Q: The target is the 4-vinyl reductase 4VR domain-containing protein from Levilinea saccharolytica.

Target sequence: MVLDGVQEIVGRVGLVAVLNLANLSHLSDPAAALKGTDLRALRRALEDLYGRRGGRGVLLRSGRAAFRPFLDHFGEELHLTQTEFRLQPAPVRIQAGLEAITGVLSQVGSSPLDFTETPDAWVWTQRGCWWCHPSESQEPVCQFAVGLLQEYLNWASGKVYHVEETACKGTGAEACVFHISKHPLD

Starting minibinder sequence: YEELLREFAYDPEVYERMARVGLKFVEQGNLEGAEAALELAKQHAAVAKGLGARPGSVSDAEFEEFLARNISSRRIRELYRELIRRLDELRRQ

Computed backbone of the complex, before any changes:
């Protein structure tokens, strides 16, 4: 999933460069399982190649690209590809899918993930961040997750939603918090 | 994939970073990494020239000409000349 997304954005050659920078060259299989330390190394490698701003953009795009492999791997298990799910209204699909994705990612990542809802937003909180070290940056750095959520919301609803990391452990916060406005941009 | 290549195809900072990454790999003796860094830079140039992102579509000489014509930085050109030279030396080991 993650390596699939990165390869889609930077290409096979770019993936080889990124994996070598991260000391992960033994993980040439896009389906390889990754640890949190591996993910942080990948983020830094992308920043080394494309700069802080460019690397964040690559991560965002990689997260969007990873949605299709995620769906292919987990979609049927989570009932996201079933006709019954696809016939539900978009708000129902968004809620159910976010809950399902939260459950899978919490289990796979062995990291606490909380999903909550406010009147105006869905809020996704990750206390054990995969992508950042505490207080390493002045700006949020977990753009892969932002991109994945954006693509899921677009796939589920046909609309573009604002997804923002409003708090990041990399900037000194206690958790990485992602806000999804319930008002689509279009 | 080509969207990213086009976005940074004329960005001197990105080319400089890729050159420095390649040289770092050469210092480590990492031929695979150094070749990947150079080829990635050449793929950015290939898309800018309209050749598509196929590996090997741009020679070292064509890439150097692209840099001279479009990036206008002697430092970046010198970095890539050094990378290409050092990479050739590493290949012969």
């Amino acid at each position: 999933m993650v390596l699939d997304g990165v390869q889609e954005i930077v290409g096979r050659v770019g993936l080889v460069a990124v994996l070598n920078l991260a000391n992960l060259s033994h993980l040439s299989d896009p389906a390889a399982a990754l640890k949190g330390t591996d993910l942080r190394a990948l983020r830094r490698a992308l920043e080394d190649l494309y700069g802080r701003r460019g690397g964040r953009g690559v991560l965002l795009r990689s997260g969007r690209a990873a949605f299709r492999p995620f769906l292919d791997h987990f979609g049927e298990e989570l009932h996201l590809t079933q006709t019954e799910f696809r016939l539900q209204p978009a708000p129902v699909r968004i809620q159910a899918g976010l809950e399902a994705i939260t459950g899978v990612l919490s289990q796979v990542g062995s990291s606490p993930l909380d999903f909550t809802e406010t009147p105006d937003a869905w809020v996704w909180t990750q206390r054990g961040c995969w992508w950042c070290h505490p207080s390493e940056s002045q700006e949020p750095v977990c753009q892969f997750a932002v991109g994945l959520l954006q693509e899921y919301l677009n796939w589920a609803s046909g609309k573009v939603y604002h997804v923002e990391e409003t708090a990041c452990k990399g900037t000194g916060a206690e958790a990485c918090v992602f806000h999804i406005s319930k008002h689509p941009l279009d | 994939y080509e969207e990213l290549l086009r976005e940074f195809a004329y960005d001197p900072e990105v080319y400089e970073r890729m050159a420095r990454v390649g040289l770092k790999f050469v210092e480590q003796g990492n031929l695979e990494g150094a070749e990947a860094a150079l080829e990635l830079a050449k793929q950015h140039a290939a898309v800018a020239k309209g050749l598509g992102a196929r590996p090997g579509s741009v020679s070292d000489a064509e890439f150097e000409e692209f840099l001279a014509r479009n990036i206008s930085s002697r430092r970046i050109r010198e970095l890539y000349r050094e990378l290409i030279r050092r990479l050739d030396e590493l290949r012969r080991q």

A: All structures and binding effects discussed here are computed predictions, and none is an experimental measurement.

Q: The first trial changes Phe25 to Leu in the binder's second helix, where the ring lies against target Asn20 and Leu21. What happens?

A: Predicted affinity is about the same, so the starting design remains the template, the best design so far. Leucine keeps the contact with target Asn20 but loses Leu21, while binder Asn30 settles closer against Asn20. A smaller nonpolar side chain seems adequate in this setting.

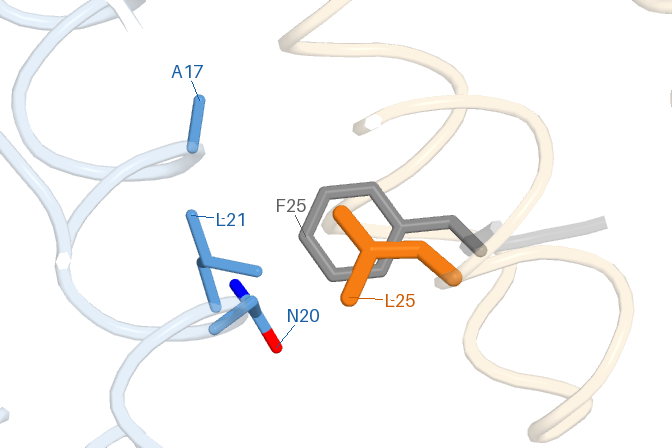
Binder Phe25 to Leu near target Ala17, Asn20 and Leu21, with the old side chain gray, the new one orange and target residues blue. Here and below, any dashes link polar atoms that lie close in one sampled model; only those that persist from model to model count as bonds in the text.

Q: Binder Glu7, in the first helix, forms a salt bridge with target Arg61. How does Glu7 to Ala fare?

A: It performs on a par with the template in silico and is not kept. Alanine makes no lasting contact with the target, so the bridge appears to contribute little, as is common for charge pairs that compete with water.

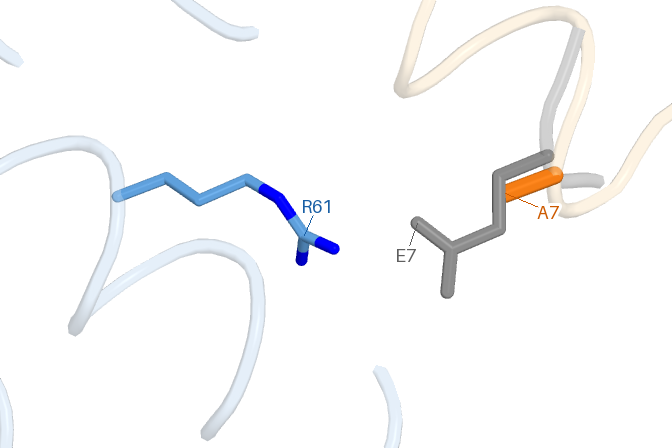
Binder Glu7 to Ala, with target Arg61.

Q: In the binder's third helix, Leu40 rests against target Gly14. What does Leu40 to Met do?

A: Predicted affinity hardly moves, and leucine stays. Methionine touches target Val13, Leu49 and Tyr50 as well as Gly14. Its flexible, nonpolar chain seems to suit this patch, though the wider reach brings no advantage.

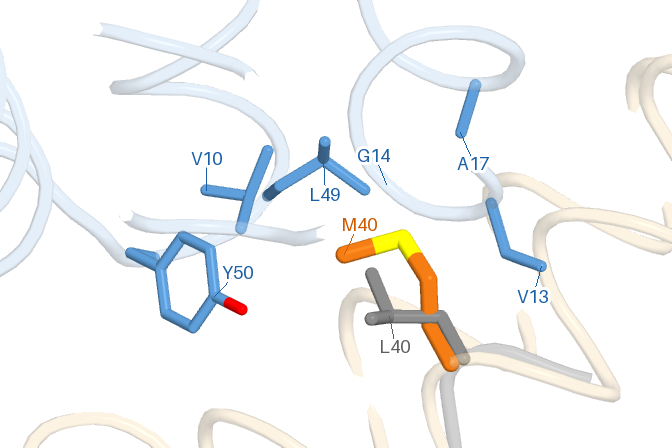
Binder Leu40 to Met among target Val10, Val13, Gly14, Ala17, Leu49 and Tyr50.

Q: And Leu40 to Glu, replacing that same contact with target Gly14?

A: Predicted affinity is far lower, and the change is dropped. No reliable binding arrangement emerges, so there are no new contacts to read. A likely cause is the cost of stripping water from a carboxylate in largely nonpolar surroundings, which leucine and methionine both avoid.

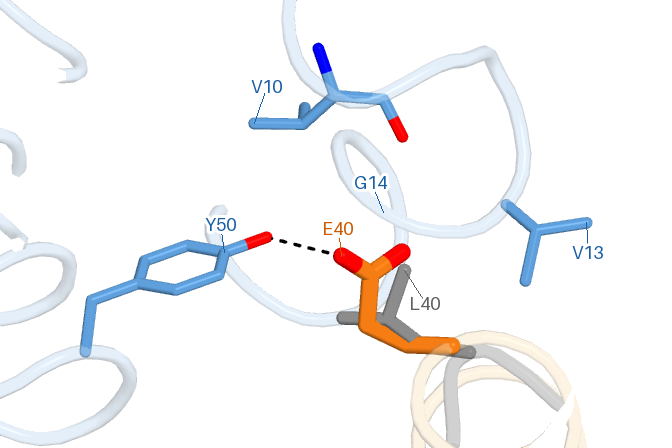
Binder Leu40 to Glu, with target Val10, Val13, Gly14 and Tyr50.

Q: Phe8, in the binder's first helix, leans on target Tyr50. What comes of Phe8 to Lys?

A: The design is level with the template in silico, and the change is set aside. Lysine still lies against target Tyr50, which binder Met18 now touches too. The hydrocarbon stretch of lysine may stand in for the ring while its charged tip stays in water.

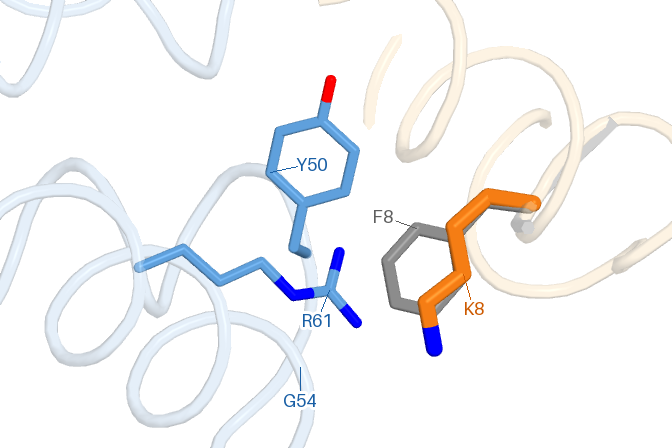
Binder Phe8 to Lys near target Tyr50, Gly54 and Arg61.

Q: The next trial is Arg17 to Thr in the binder's second helix. The arginine runs along target Leu49, Tyr50 and Gly51.

A: Predicted affinity is essentially unchanged, so arginine remains. Threonine hydrogen-bonds to the backbone of target Leu49. Binder Met18, Val21 and Leu40 pick up contacts with target Tyr50, Asp48 and Leu49, respectively, which may offset the loss of the long side chain.

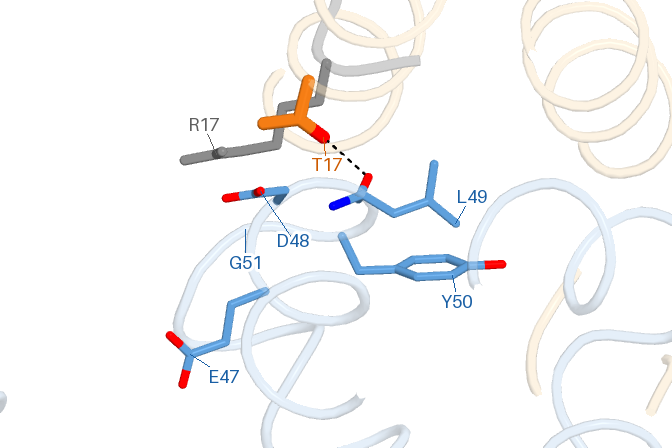
Binder Arg17 to Thr beside target Glu47, Asp48, Leu49, Tyr50 and Gly51.

Q: Ala36, in the binder's third helix, sits against target Val16 and Ala17. What about Ala36 to Arg?

A: It underperforms the template in silico by a wide margin and is discarded. The placement of the binder becomes too uncertain to describe contacts. Alanine fits where two helices come close, and a long, charged side chain probably finds neither room nor a polar partner there.

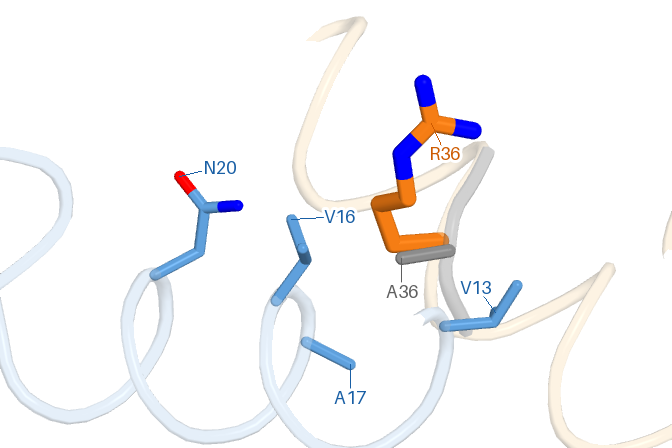
Binder Ala36 to Arg, with target Val13, Val16, Ala17 and Asn20.

Q: Leu5, in the binder's first helix, has no consistent contact with the target. How does Leu5 to Phe turn out?

A: Predicted affinity is much higher, and this design becomes the template. The ring reaches target Val10. Elsewhere, binder Arg17 gains a hydrogen bond to the backbone of target Glu47, and binder Met18 meets target Tyr50. The larger side chain plausibly covers nonpolar surface that leucine cannot reach and helps seat the neighboring helix.

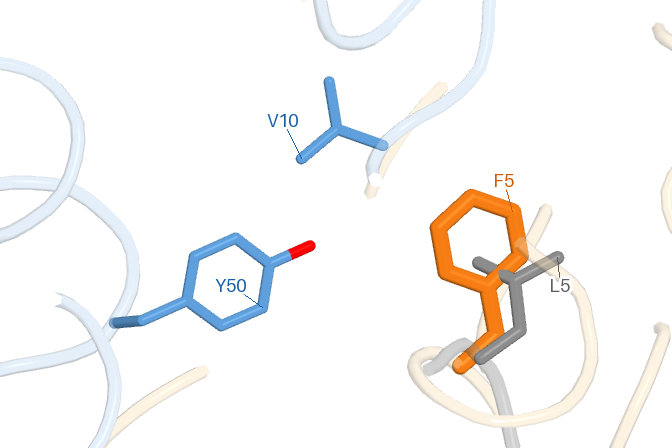
Binder Leu5 to Phe, with target Val10 and Tyr50.

Q: Asn30, in the loop after the binder's second helix, hydrogen-bonds to target Asn20. With Phe5 in place, what does Asn30 to Asp do?

A: This design underperforms in silico, so asparagine stays. Aspartate only grazes target Asn20, and the hydrogen bond is gone. It has a similar shape but swaps a hydrogen-bond donor for a negative charge, which may sit poorly at this spot.

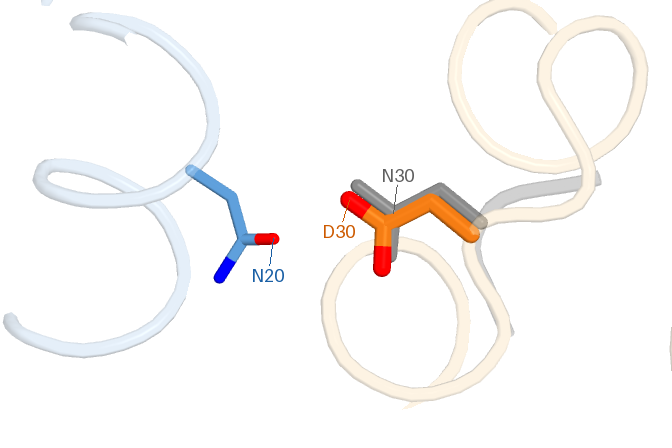
Binder Asn30 to Asp opposite target Asn20.

Q: What about Phe25 to Leu on the template carrying Phe5? The binder's ring still lies against target Asn20 and Leu21.

A: Here predicted affinity is lower, and the change is not adopted. Leucine makes only faint contact with both residues, although binder Lys24 now touches target Leu21 and binder Asn30 moves against Asn20. Thinner coverage may be the cost, but the same swap is neutral in the starting design, so its effect seems to depend on context.

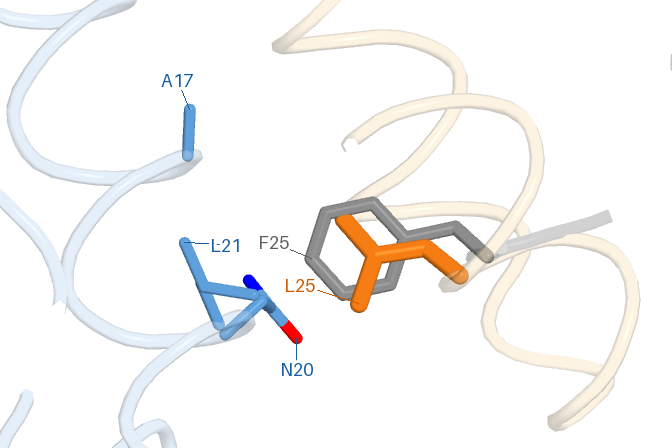
Binder Phe25 to Leu in the Phe5 template, near target Ala17, Asn20 and Leu21.

Q: The next trial changes binder Ala36 to Val, where alanine meets target Val16 and Ala17.

A: Predicted affinity holds about steady, and the template keeps alanine. Valine preserves both contacts and adds target Val13. Given the arginine result, the site appears to accept a little more nonpolar bulk, though not a long, charged group.

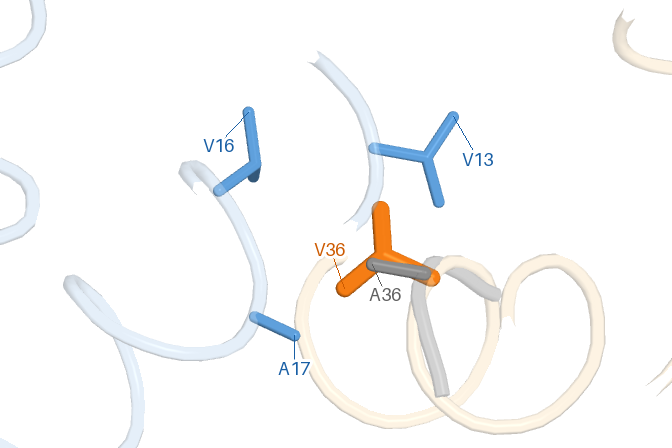
Binder Ala36 to Val facing target Val13, Val16 and Ala17.

Q: Leu4, in the binder's first helix, now contacts target Ile9, Val10, Tyr50 and Val58. What follows from Leu4 to Val?

A: It outperforms the template in silico and is carried forward. Valine retains target Ile9, Tyr50 and Val58, gives up Val10 and gains Arg61. Binder Tyr1 also loses touch with target Ile9 and Val10, and binder Gln43 with target Val13. The shorter side chain may let the helix sit more comfortably, but the contacts alone do not explain the gain.

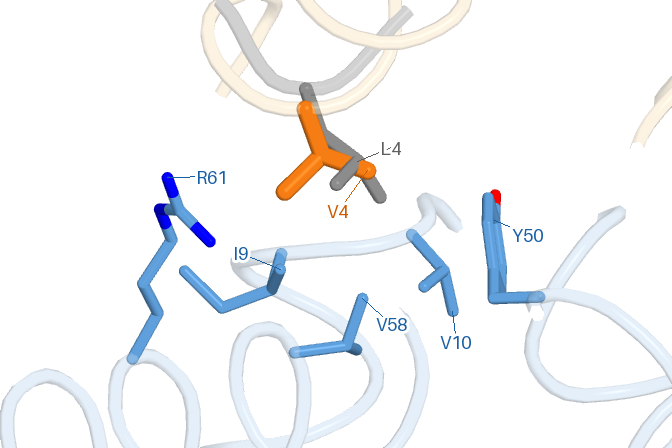
Binder Leu4 to Val among target Ile9, Val10, Tyr50, Val58 and Arg61.

Q: At the binder's N-terminus, Tyr1 now rests against target Glu8 and Gly11. What is the result of Tyr1 to Ser?

A: Predicted affinity is higher, making this the new template, with Val4 and Phe5 retained. Ser1 forms a hydrogen bond with target Glu8, backbone to backbone. Since that bond does not use the serine hydroxyl, the benefit may come from removing a bulky ring and letting the main chain approach.

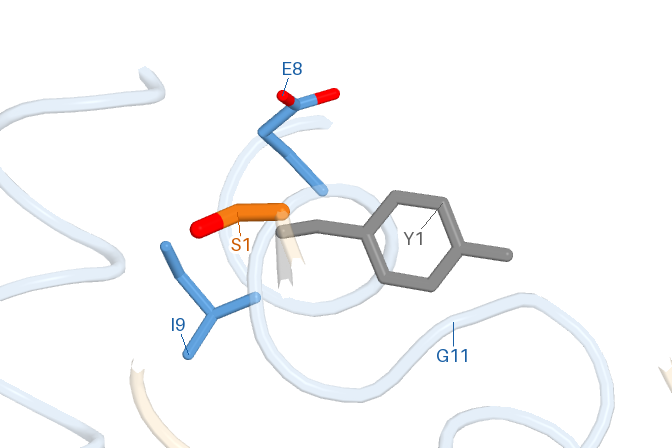
Binder Tyr1 to Ser beside target Glu8, Ile9 and Gly11.

Q: In this template, binder Asn30 still hydrogen-bonds to target Asn20. How does Asn30 to Ser compare?

A: The two designs are about even in silico, and asparagine is retained. Serine only brushes target Asn20. The hydrogen bond thus looks dispensable here, and its loss alone may not account for the aspartate result.

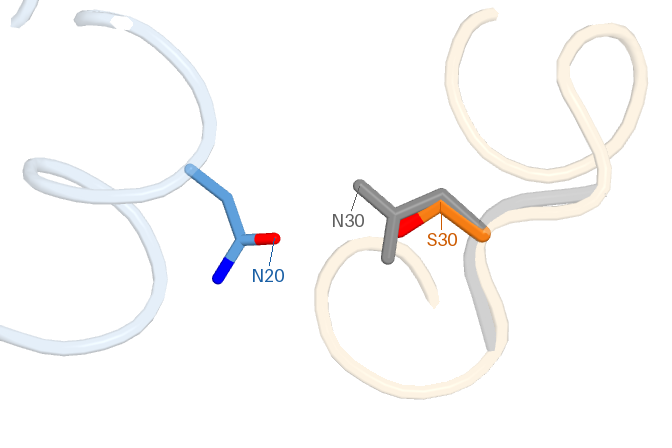
Binder Asn30 to Ser opposite target Asn20.

Q: With Ser1, Val4 and Phe5 in the binder, what does Phe25 to Leu do to the design? The ring again meets target Asn20 and Leu21.

A: There is no clear shift in predicted affinity, so phenylalanine stays. Leucine scarcely reaches either residue, while binder Val21 gains target Asp48 and binder Asn30 draws against Asn20. Those contacts might compensate, but they do not clearly explain why the swap costs something in one template and not in the others.

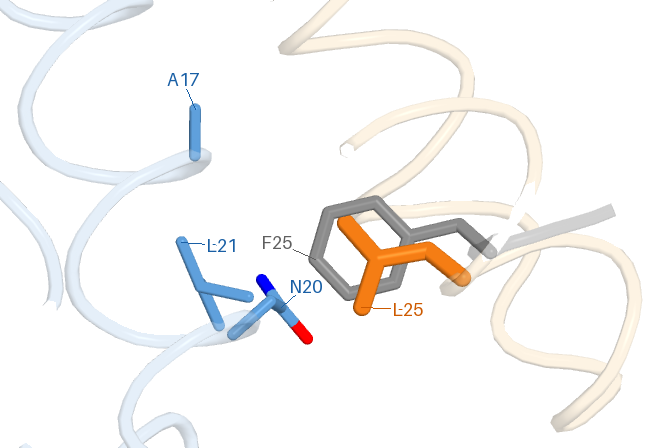
Binder Phe25 to Leu in the template with Ser1, Val4 and Phe5, near target Ala17, Asn20 and Leu21.

Q: Val21, in the binder's second helix, touches target Leu21 and Leu49. What about Val21 to Leu?

A: It roughly matches the template in silico and is not taken up. The longer side chain keeps both contacts and adds target Asp48, but binder Arg17 loses its hydrogen bond to the backbone of target Glu47. The gain and loss may cancel.

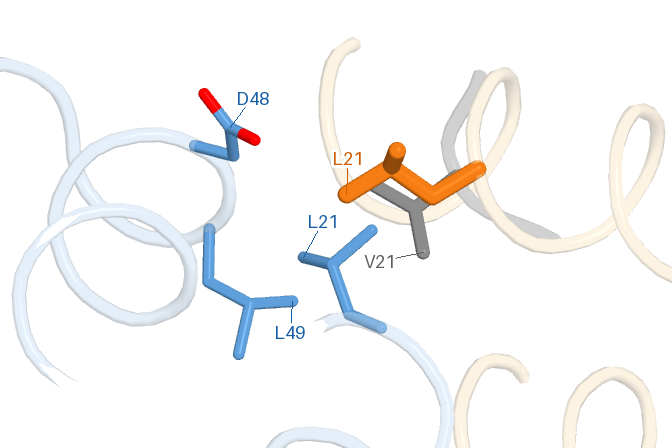
Binder Val21 to Leu, with target Leu21, Asp48 and Leu49.

Q: And Asn30 to Glu, replacing the binder's hydrogen-bond partner for target Asn20?

A: Predicted affinity stays about where it is, as does the template. Glutamate has no persistent contact with the target. Negative charge alone therefore seems not to explain the aspartate result. The longer chain may carry its charge out into water, though the two trials also use different templates.

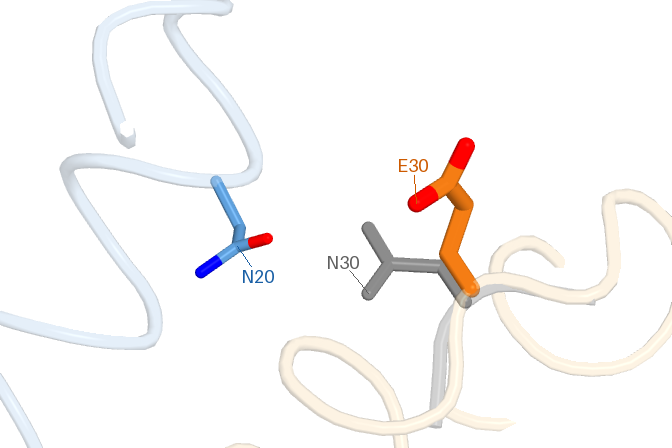
Binder Asn30 to Glu, with target Asn20.

Q: Which design is best overall?

A: The one combining Leu5 to Phe, Leu4 to Val and Tyr1 to Ser. Its predicted affinity is far higher than that of the starting design, and its interface is modelled with confidence.

Final sequence: SEEVFREFAYDPEVYERMARVGLKFVEQGNLEGAEAALELAKQHAAVAKGLGARPGSVSDAEFEEFLARNISSRRIRELYRELIRRLDELRRQ

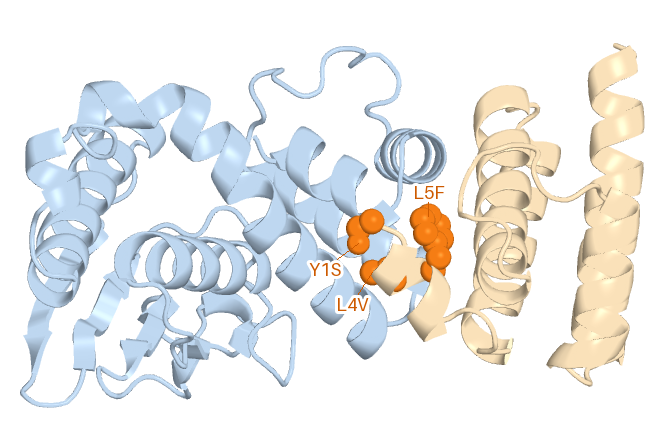
The final complex, with the target pale blue, the binder pale orange and the side chains that differ from the start as orange spheres.

Q: What does this target want from a binder?

A: The predictions favor nonpolar coverage of the target surface running from Ile9 to Leu21, together with Leu49, Tyr50 and Val58. At the binder's N-terminal end, they prefer a large aromatic at position 5 against target Val10, a compact valine at position 4, and a small residue at position 1 whose backbone can pair with target Glu8.

In the third helix, binder position 36 suits a small nonpolar side chain, alanine or valine, and position 40 suits leucine or methionine. Arginine at 36 and glutamate at 40 bring the largest predicted losses, so charge is best kept out of this patch.

Phenylalanine is the safer choice at binder position 25, and aspartate is best avoided at 30, where asparagine, serine and glutamate perform alike. Binder positions 7, 8, 17 and 21 tolerate the substitutions tried. Extra contacts alone do not reliably raise predicted affinity, and the fit of each side chain appears to matter more.